The target is the putative regulatory protein MalR.

Target sequence: MIDFESKFGKCPMYYTMSAVEGKWKWIILWEIYKAEVIRYNKLREELQPIAHKTLSKQLKELETSKLIHREQYNEVPPKVEYSLTNEGKTLIPILELMYQWGEKHIPKKE

Starting binder sequence: SNGEDEEEAEELAEMEEYILRMLSSARMFLILARFAREQVPPDSPRGRLLRAMEREILVLRAFFRKSLAEVRARQ

Structure prediction before any mutation:
Amino acid sequence: MIDFESKFGKCPMYYTMSAVEGKWKWIILWEIYKAEVIRYNKLREELQPIAHKTLSKQLKELETSKLIHREQYNEVPPKVEYSLTNEGKTLIPILELMYQWGEKHIPKKE
Amino acid sequence: SNGEDEEEAEELAEMEEYILRMLSSARMFLILARFAREQVPPDSPRGRLLRAMEREILVLRAFFRKSLAEVRARQ
Repeated sequence: MIDFESKFGKCPMYYTMSAVEGKWKWIILWEIYKAEVIRYNKLREELQPIAHKTLSKQLKELETSKLIHREQYNEVPPKVEYSLTNEGKTLIPILELMYQWGEKHIPKKE
Repeated sequence: SNGEDEEEAEELAEMEEYILRMLSSARMFLILARFAREQVPPDSPRGRLLRAMEREILVLRAFFRKSLAEVRARQ
């Protein structure tokens, strides 16, 4: 089986591509950025039709990569909030470029 | 033929899924690199950096495409 880390572990583009792989991580980062601080249920609402299991997995991976911060408040029921870390905020210029590309290429209305 | 076979099949499926997500990521970054290149002089230092980034992404894409074929052949 191919060992990607052994071959590309020091490649900056590989690192970047793996840190934010898939379709959900960029959208999640964008939603958290817009809200500054967002509760789990609100985030899931914004990202429908995402499945609960999928969102939870994506958030865990982003937290493990130190791109988002998870804060749990010990109240009843528990409140969980997400925000971008300082490292996660460094990705915002890339998100802005994605947004600019989308604005240019989205089909015009009639 | 039992737990080991099921574990290998699960690992191959996870590897295939990961490779597909990396190919999708490569496509996105190629689009962004090319879009950024349109905004700078082609022979500028930034323009040269963006072309180098494109070449690196293309090398990675080729490798992931080859890896995908190998994983699918084992499934």

All structures and all effects on binding described here are computed predictions, not measurements.

## Trial 1

The starting binder, the first template, takes four changes: glutamate 56 to phenylalanine, phenylalanines 63 and 64 to tyrosine, and glutamate 70 to lysine. Predicted binding is far weaker. On the binder's second helix, Phe56 reaches target Phe8 and Tyr63 keeps its partners, but Tyr64 loses target Tyr14. Unchanged binder residues also lose target Met13, Met17 and Val20, suggesting that added bulk or polarity disturbs the hydrophobic fit.

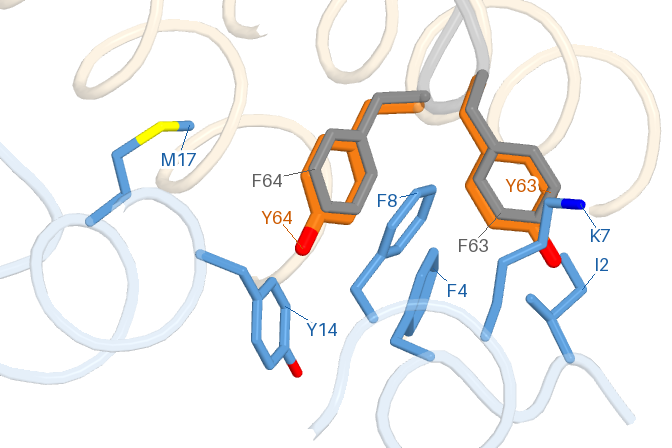
Binder phenylalanines 63 and 64 to tyrosine near target Phe4, Phe8 and Tyr14, with old side chains gray, new ones orange and target residues blue. Here and below, any dashes link polar atoms that lie close in one sampled model; the text follows the consensus of the predictions, so the two can differ.

## Trial 2

Isoleucine 57 goes to threonine, alanine 62 to serine, phenylalanine 63 to tyrosine and alanine 69 to valine. Predicted affinity is about the same, so the template stays. The smaller Thr57 only grazes target Met13, but binder Met53 now meets that residue and may compensate. Binder Tyr63 retains target Phe4, Lys7 and Phe8 while losing Ile2, and positions 62 and 69 make no lasting contact.

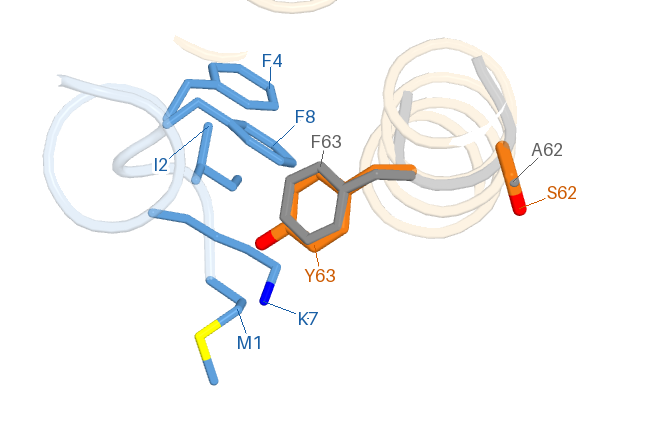
Binder phenylalanine 63 to tyrosine and alanine 62 to serine, with target Phe4, Lys7 and Phe8.

## Trial 3

The changes are tyrosine 18 to threonine, serine 25 to tyrosine, alanine 26 to valine and glutamate 56 to isoleucine. The modelled interaction gets much weaker, and the binder cannot be placed reliably. In the template, Ser25 and Ala26 of the first helix lie against target Met17, so larger side chains may not fit there.

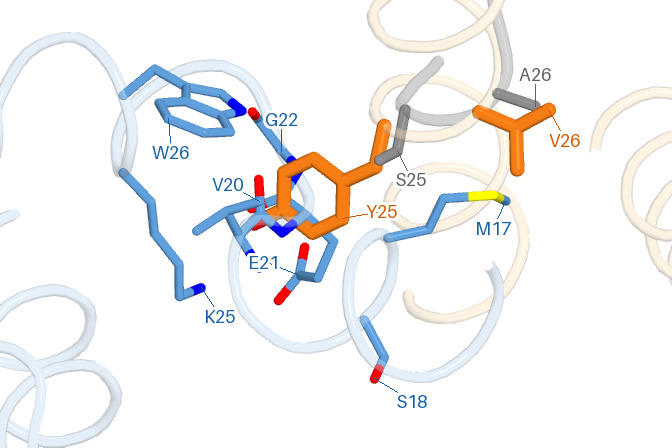
Binder serine 25 to tyrosine and alanine 26 to valine, laid onto the template's pose near target Met17, Val20 and Glu21.

## Trial 4

Methionine 15 goes to glutamine, serine 25 to threonine, valine 59 to phenylalanine and phenylalanine 63 to tyrosine. Predicted affinity rises, and this variant becomes the template. Binder Phe59 reaches target Phe8, where valine made no steady contact. Binder Thr25 hydrogen-bonds to the target backbone at Gly22 instead of Met17 and also touches Glu21, while binder Gln15 trades target Phe4 for Ile2. The new aromatic pairing plausibly helps, though no change is isolated.

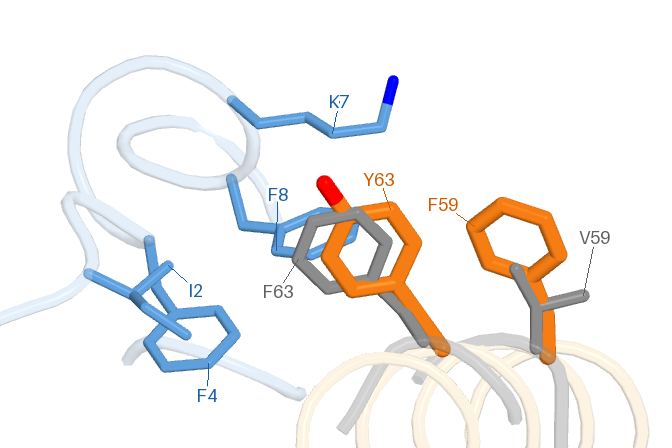
Binder phenylalanine 63 to tyrosine and valine 59 to phenylalanine beside target Phe4, Lys7 and Phe8.

## Trial 5

This trial changes arginine 21 to leucine, methionine 22 to isoleucine, glutamate 56 to serine and phenylalanine 64 to methionine. The predicted effect is strongly negative. Leucine cannot keep the salt bridge to target Glu21. Binder Met22 spanned target Tyr14, Met17, Ser18 and Glu21, a surface that the shorter, branched isoleucine hardly reaches. Both losses probably contribute.

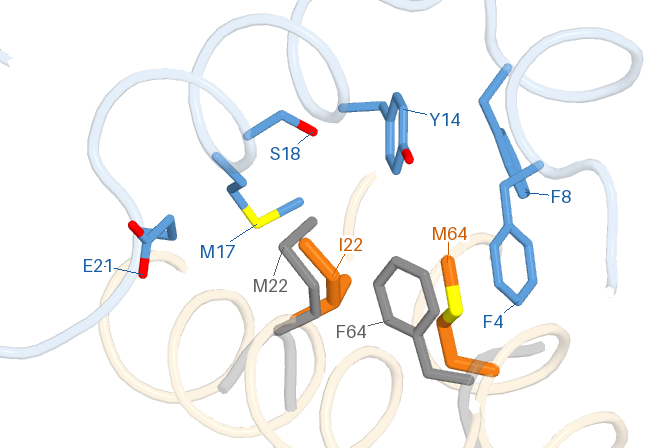
Binder phenylalanine 64 to methionine and methionine 22 to isoleucine, with target Phe4, Tyr14, Met17 and Ser18.

## Trial 6

With arginine 21 to glutamate, glutamine 39 to glutamate, tyrosine 63 to phenylalanine and phenylalanine 64 to tyrosine, predicted affinity falls sharply. Binder position 21 now brings a negative charge close to target Glu21, likely turning attraction into repulsion. As in trial 1, binder Tyr64 loses target Tyr14, and here the hydrogen bond from binder Tyr18 to that residue goes too.

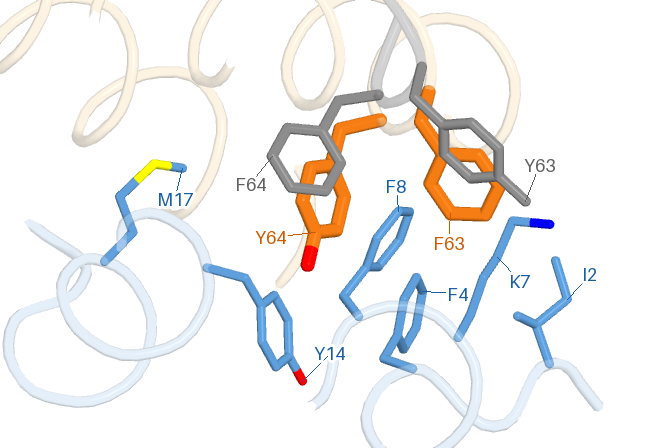
Binder tyrosine 63 to phenylalanine and phenylalanine 64 to tyrosine near target Phe4, Phe8 and Tyr14.

## Trial 7

Glutamine 15 goes to alanine, alanine 36 to leucine, glutamate 38 to valine and tyrosine 63 to phenylalanine. Predicted binding is weaker. The short Ala15 gives up target Met1 and Ile2. Binder Leu36 gains target Leu97, but neighbouring binder Phe35 loses both that residue and target Gln100, so the new contact may come at the expense of existing ones.

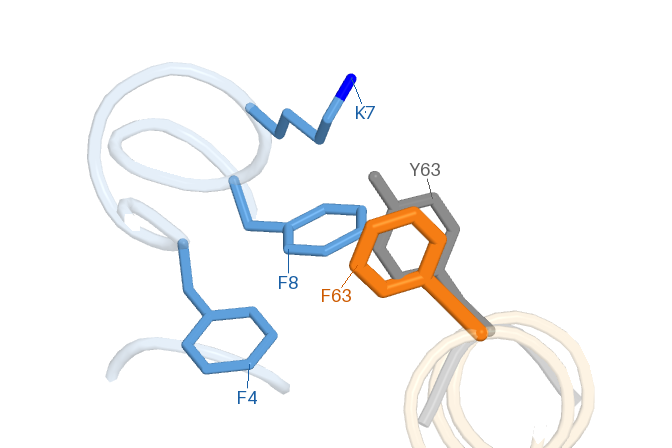
Binder tyrosine 63 to phenylalanine beside target Phe4, Lys7 and Phe8.

## Trial 8

The changes are glutamine 15 to glutamate, threonine 25 to glutamine, proline 42 to alanine and serine 67 to alanine. Predicted affinity is lower. Binder Glu15 adds a hydrogen bond to the backbone of target Ile2, and binder Gln25 bonds to the target backbone at Met17 and Val20 in place of Gly22. The contacts do not explain the decline.

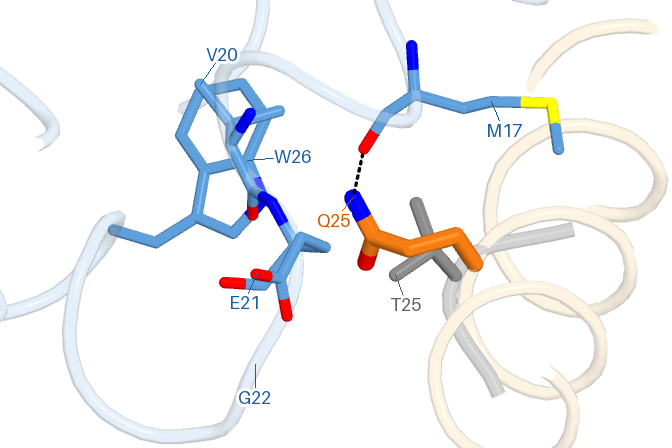
Binder threonine 25 to glutamine, with target Met17, Val20, Glu21 and Gly22.

## Trial 9

Changing glutamine 15 to methionine, alanine 52 to phenylalanine, isoleucine 57 to threonine and alanine 62 to serine leaves predicted binding essentially unchanged. The template stays. Binder Met15 keeps target Met1 but not Ile2, and binder positions 52 and 62 remain off the interface. Threonine at 57 again loosens the contact with target Met13, which suggests that this contact is dispensable.

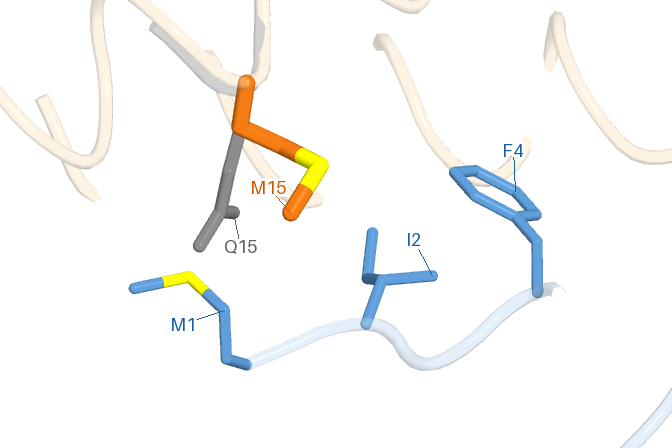
Binder glutamine 15 to methionine near target Met1, Ile2 and Phe4.

## Trial 10

Arginine 21 goes to histidine, threonine 25 to tyrosine, alanine 26 to histidine and phenylalanine 29 to serine. Predicted affinity is far lower, and no dependable binding arrangement emerges. The template's Phe29 sits among target Met13, Thr16, Met17, Val20 and Trp26, a largely hydrophobic site that serine is too small to fill. Crowding at binder positions 25 and 26 and removal of the salt-bridging arginine may add to the cost.

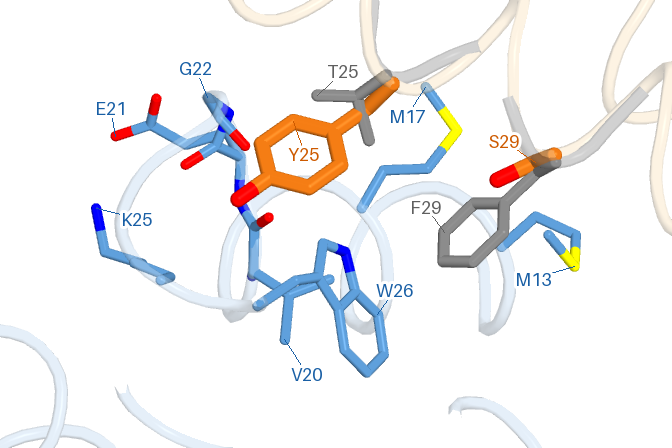
Binder threonine 25 to tyrosine and phenylalanine 29 to serine, laid onto the template's pose near target Met13, Met17, Val20 and Trp26.

## Trial 11

This trial changes alanine 26 to glycine, leucine 32 to alanine, methionine 53 to glutamine and phenylalanine 64 to asparagine. The modelled interaction gets far weaker, leaving the binder's placement uncertain. In the template, Leu32 rests against target Leu97 and Met98, and binder Phe64 against target Phe4 and Tyr14. Stripping hydrophobic surface from both patches is a likely cause, and glycine may also destabilize the first helix.

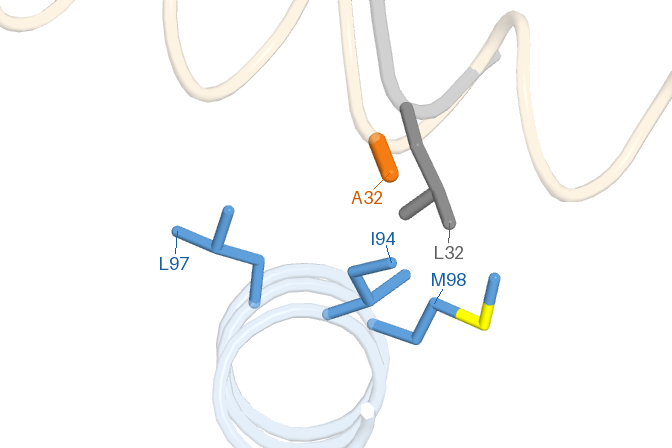
Binder leucine 32 to alanine, with target Ile94, Leu97 and Met98.

## Trial 12

Tyrosine 18 goes to isoleucine, methionine 28 to tryptophan, leucine 60 to isoleucine and tyrosine 63 to tryptophan. Predicted affinity falls steeply. Binder Trp28 meets target Trp101 instead of Trp26 and Met98, while binder Arg21 and Met22 lose some of their contacts. The rigid ring may not fit where flexible methionine did. On the second helix, Ile60 adds target Met17 and Trp63 adds target Ile2, evidently without compensating.

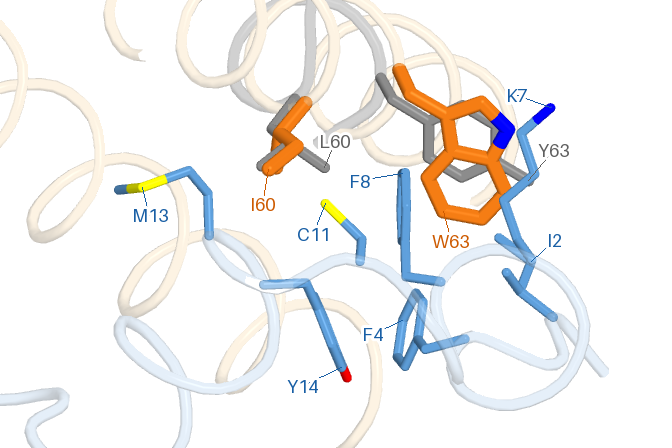
Binder leucine 60 to isoleucine and tyrosine 63 to tryptophan near target Phe4, Phe8, Met13 and Tyr14.

## Trial 13

The changes are methionine 22 to isoleucine, phenylalanine 29 to tyrosine, glutamate 38 to lysine and phenylalanine 64 to leucine. Predicted binding is much weaker, and the complex is too uncertain to read new contacts. Binder Tyr29 would bring a hydroxyl into the hydrophobic site around target Val20 and Trp26. Isoleucine at binder position 22 may also fall short of the target, as in trial 5.

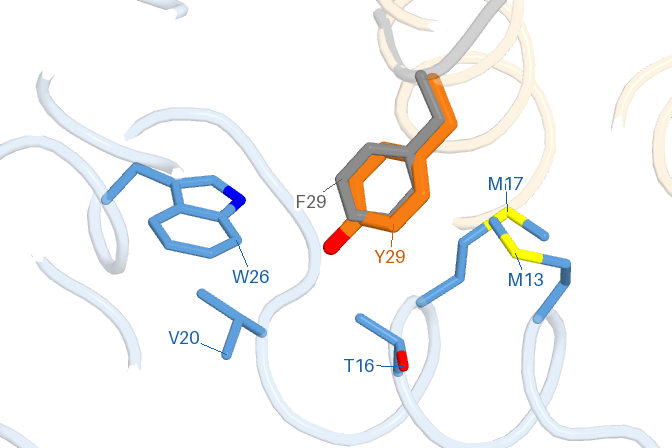
Binder phenylalanine 29 to tyrosine among target Met13, Thr16, Met17, Val20 and Trp26.

## Trial 14

With tyrosine 18 to methionine, arginine 21 to lysine, phenylalanine 59 to tryptophan and leucine 60 to methionine, the predicted effect is negative. Binder Lys21 keeps the positive charge but loses the salt bridge to target Glu21 and lies near the like-charged target Lys57. Arginine's reach and shape may therefore matter as well as its charge. Binder Trp59 and Met60 touch more of the target, with no net benefit.

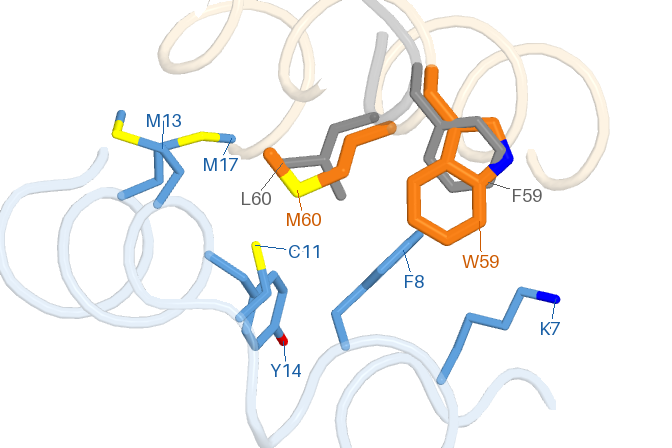
Binder leucine 60 to methionine and phenylalanine 59 to tryptophan, with target Lys7, Phe8, Cys11 and Met17.

## Trial 15

Glutamate 17 goes to glycine, tyrosine 18 to phenylalanine, alanine 36 to lysine and arginine 46 to methionine. The modelled interaction gets stronger, and all four changes enter the template. Binder Phe18 stays against target Phe4 without the hydrogen bond to Tyr14, so that bond appears unnecessary. Binder Lys36 reaches target Leu97, probably through its hydrocarbon stem, and binder Glu56 picks up target Cys11. Binder positions 17 and 46 make no steady contact, so any contribution from them is likely indirect.

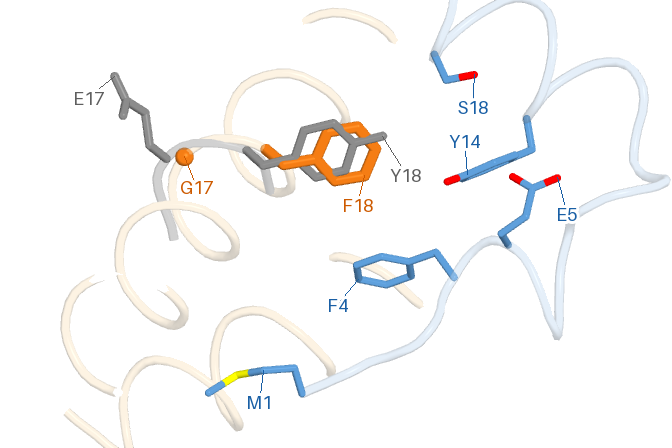
Binder tyrosine 18 to phenylalanine and glutamate 17 to glycine, with target Phe4, Tyr14 and Ser18.

## Trial 16

This trial changes glutamate 11 to lysine, arginine 21 to leucine, isoleucine 31 to serine and glutamate 56 to alanine. Predicted affinity is much lower, with no trustworthy placement of the binder. Leucine rules out the salt bridge to target Glu21, and serine offers little hydrophobic surface to target Trp101. The other two replaced residues also touched the target, so the cost may be shared.

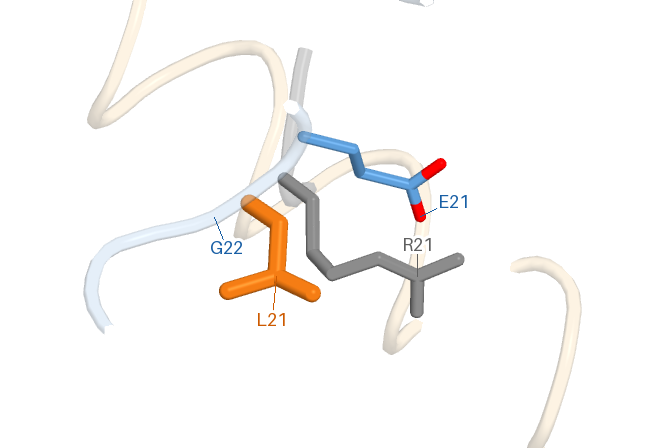
Binder arginine 21 to leucine beside target Glu21 and Gly22.

## Trial 17

Isoleucine 31 goes to leucine, leucine 32 to phenylalanine, lysine 36 to methionine and glutamate 56 to arginine. The predicted effect is large and negative. Binder Phe32 and Arg56 keep their partners, but Leu31 and Met36 disengage, and binder Phe35 loses target Leu97 and Gln100. One possibility is that the larger ring at 32 props this end of the first helix away from the target.

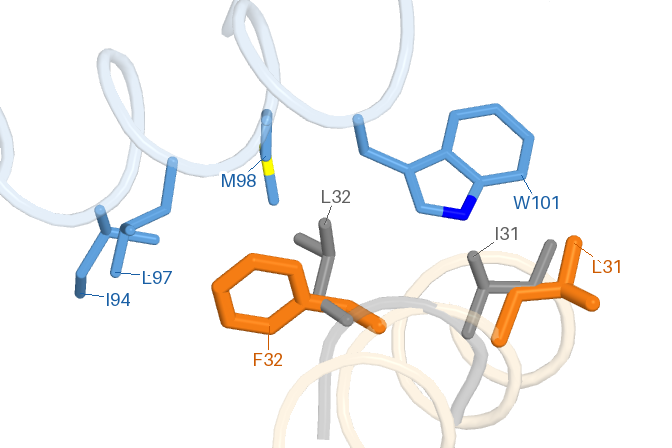
Binder leucine 32 to phenylalanine and isoleucine 31 to leucine near target Leu97, Met98 and Trp101.

## Trial 18

The changes are phenylalanine 18 to tyrosine, threonine 25 to glutamine, lysine 36 to alanine and leucine 60 to methionine. Predicted binding is far weaker. Binder Ala36 only brushes target Leu97, yet binder Tyr18 and Gln25 add hydrogen bonds and Met60 spreads onto target Cys11 and Met17. The contacts leave the size of the drop unexplained. Glutamine at 25 and methionine at 60 each appeared in an earlier setback, so these flexible side chains may be costly to hold in place.

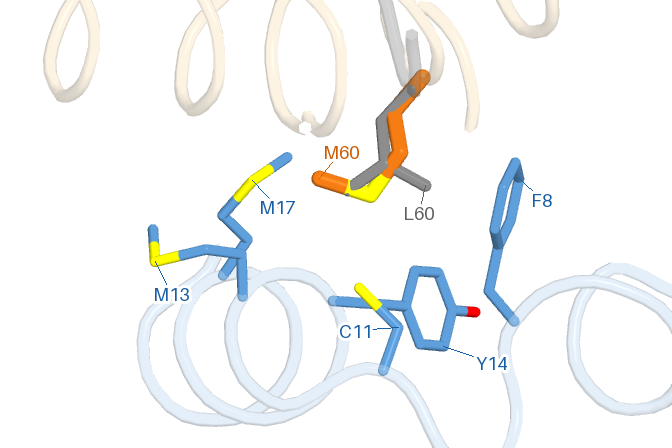
Binder leucine 60 to methionine among target Phe8, Cys11, Met13, Tyr14 and Met17.

## The resulting design

The best design is the template from trial 15, with higher predicted affinity than the start and a confidently modelled interface. It carries Gln15, Thr25, Phe59 and Tyr63 from trial 4, together with Gly17, Phe18, Lys36 and Met46 from trial 15.

Final binder sequence: SNGEDEEEAEELAEQEGFILRMLSTARMFLILARFKREQVPPDSPMGRLLRAMEREILFLRAYFRKSLAEVRARQ

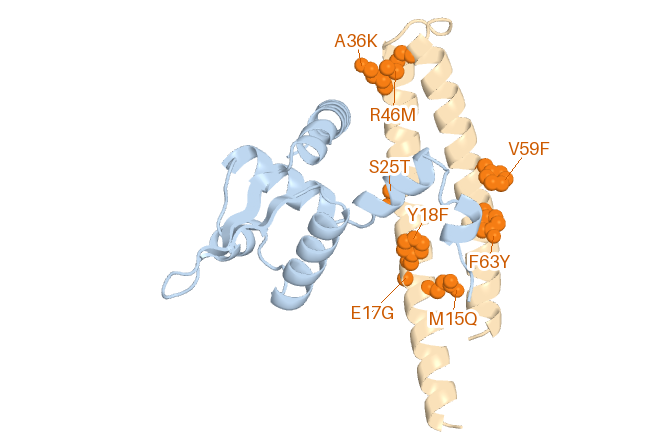
The whole final complex, with the target pale blue, the binder pale orange and side chains that differ from the start as orange spheres.

The predictions favor two helices presenting a closely fitted, mostly hydrophobic face to MalR. Because changes came in groups, the preferences at single positions are inferences.

On the first helix, they favor Arg21 for the salt bridge to target Glu21, flexible Met22 along target Tyr14 and Met17, and small residues at 25 and 26. Binder Phe29 fills the site around target Val20 and Trp26, while binder Met28, Ile31, Leu32, Phe35 and Lys36 cover the patch formed by target Leu97, Met98 and Trp101. Nearer the start of this helix, an aromatic ring at 18 suits target Phe4, and a side chain as long as glutamine at 15 reaches target Met1.

On the second helix, they favor Phe59, Leu60, tyrosine or phenylalanine at 63, and Phe64, gathered around the target's aromatic Phe4, Phe8 and Tyr14.

The predictions argue against replacing binder Arg21, crowding positions 25 and 26, placing large rings at 28 or 32, and adding polarity at 29 or 64. Extra hydrogen bonds or a broader footprint do not by themselves raise predicted affinity, and the favored designs add contacts while preserving the salt bridge and the hydrophobic fit.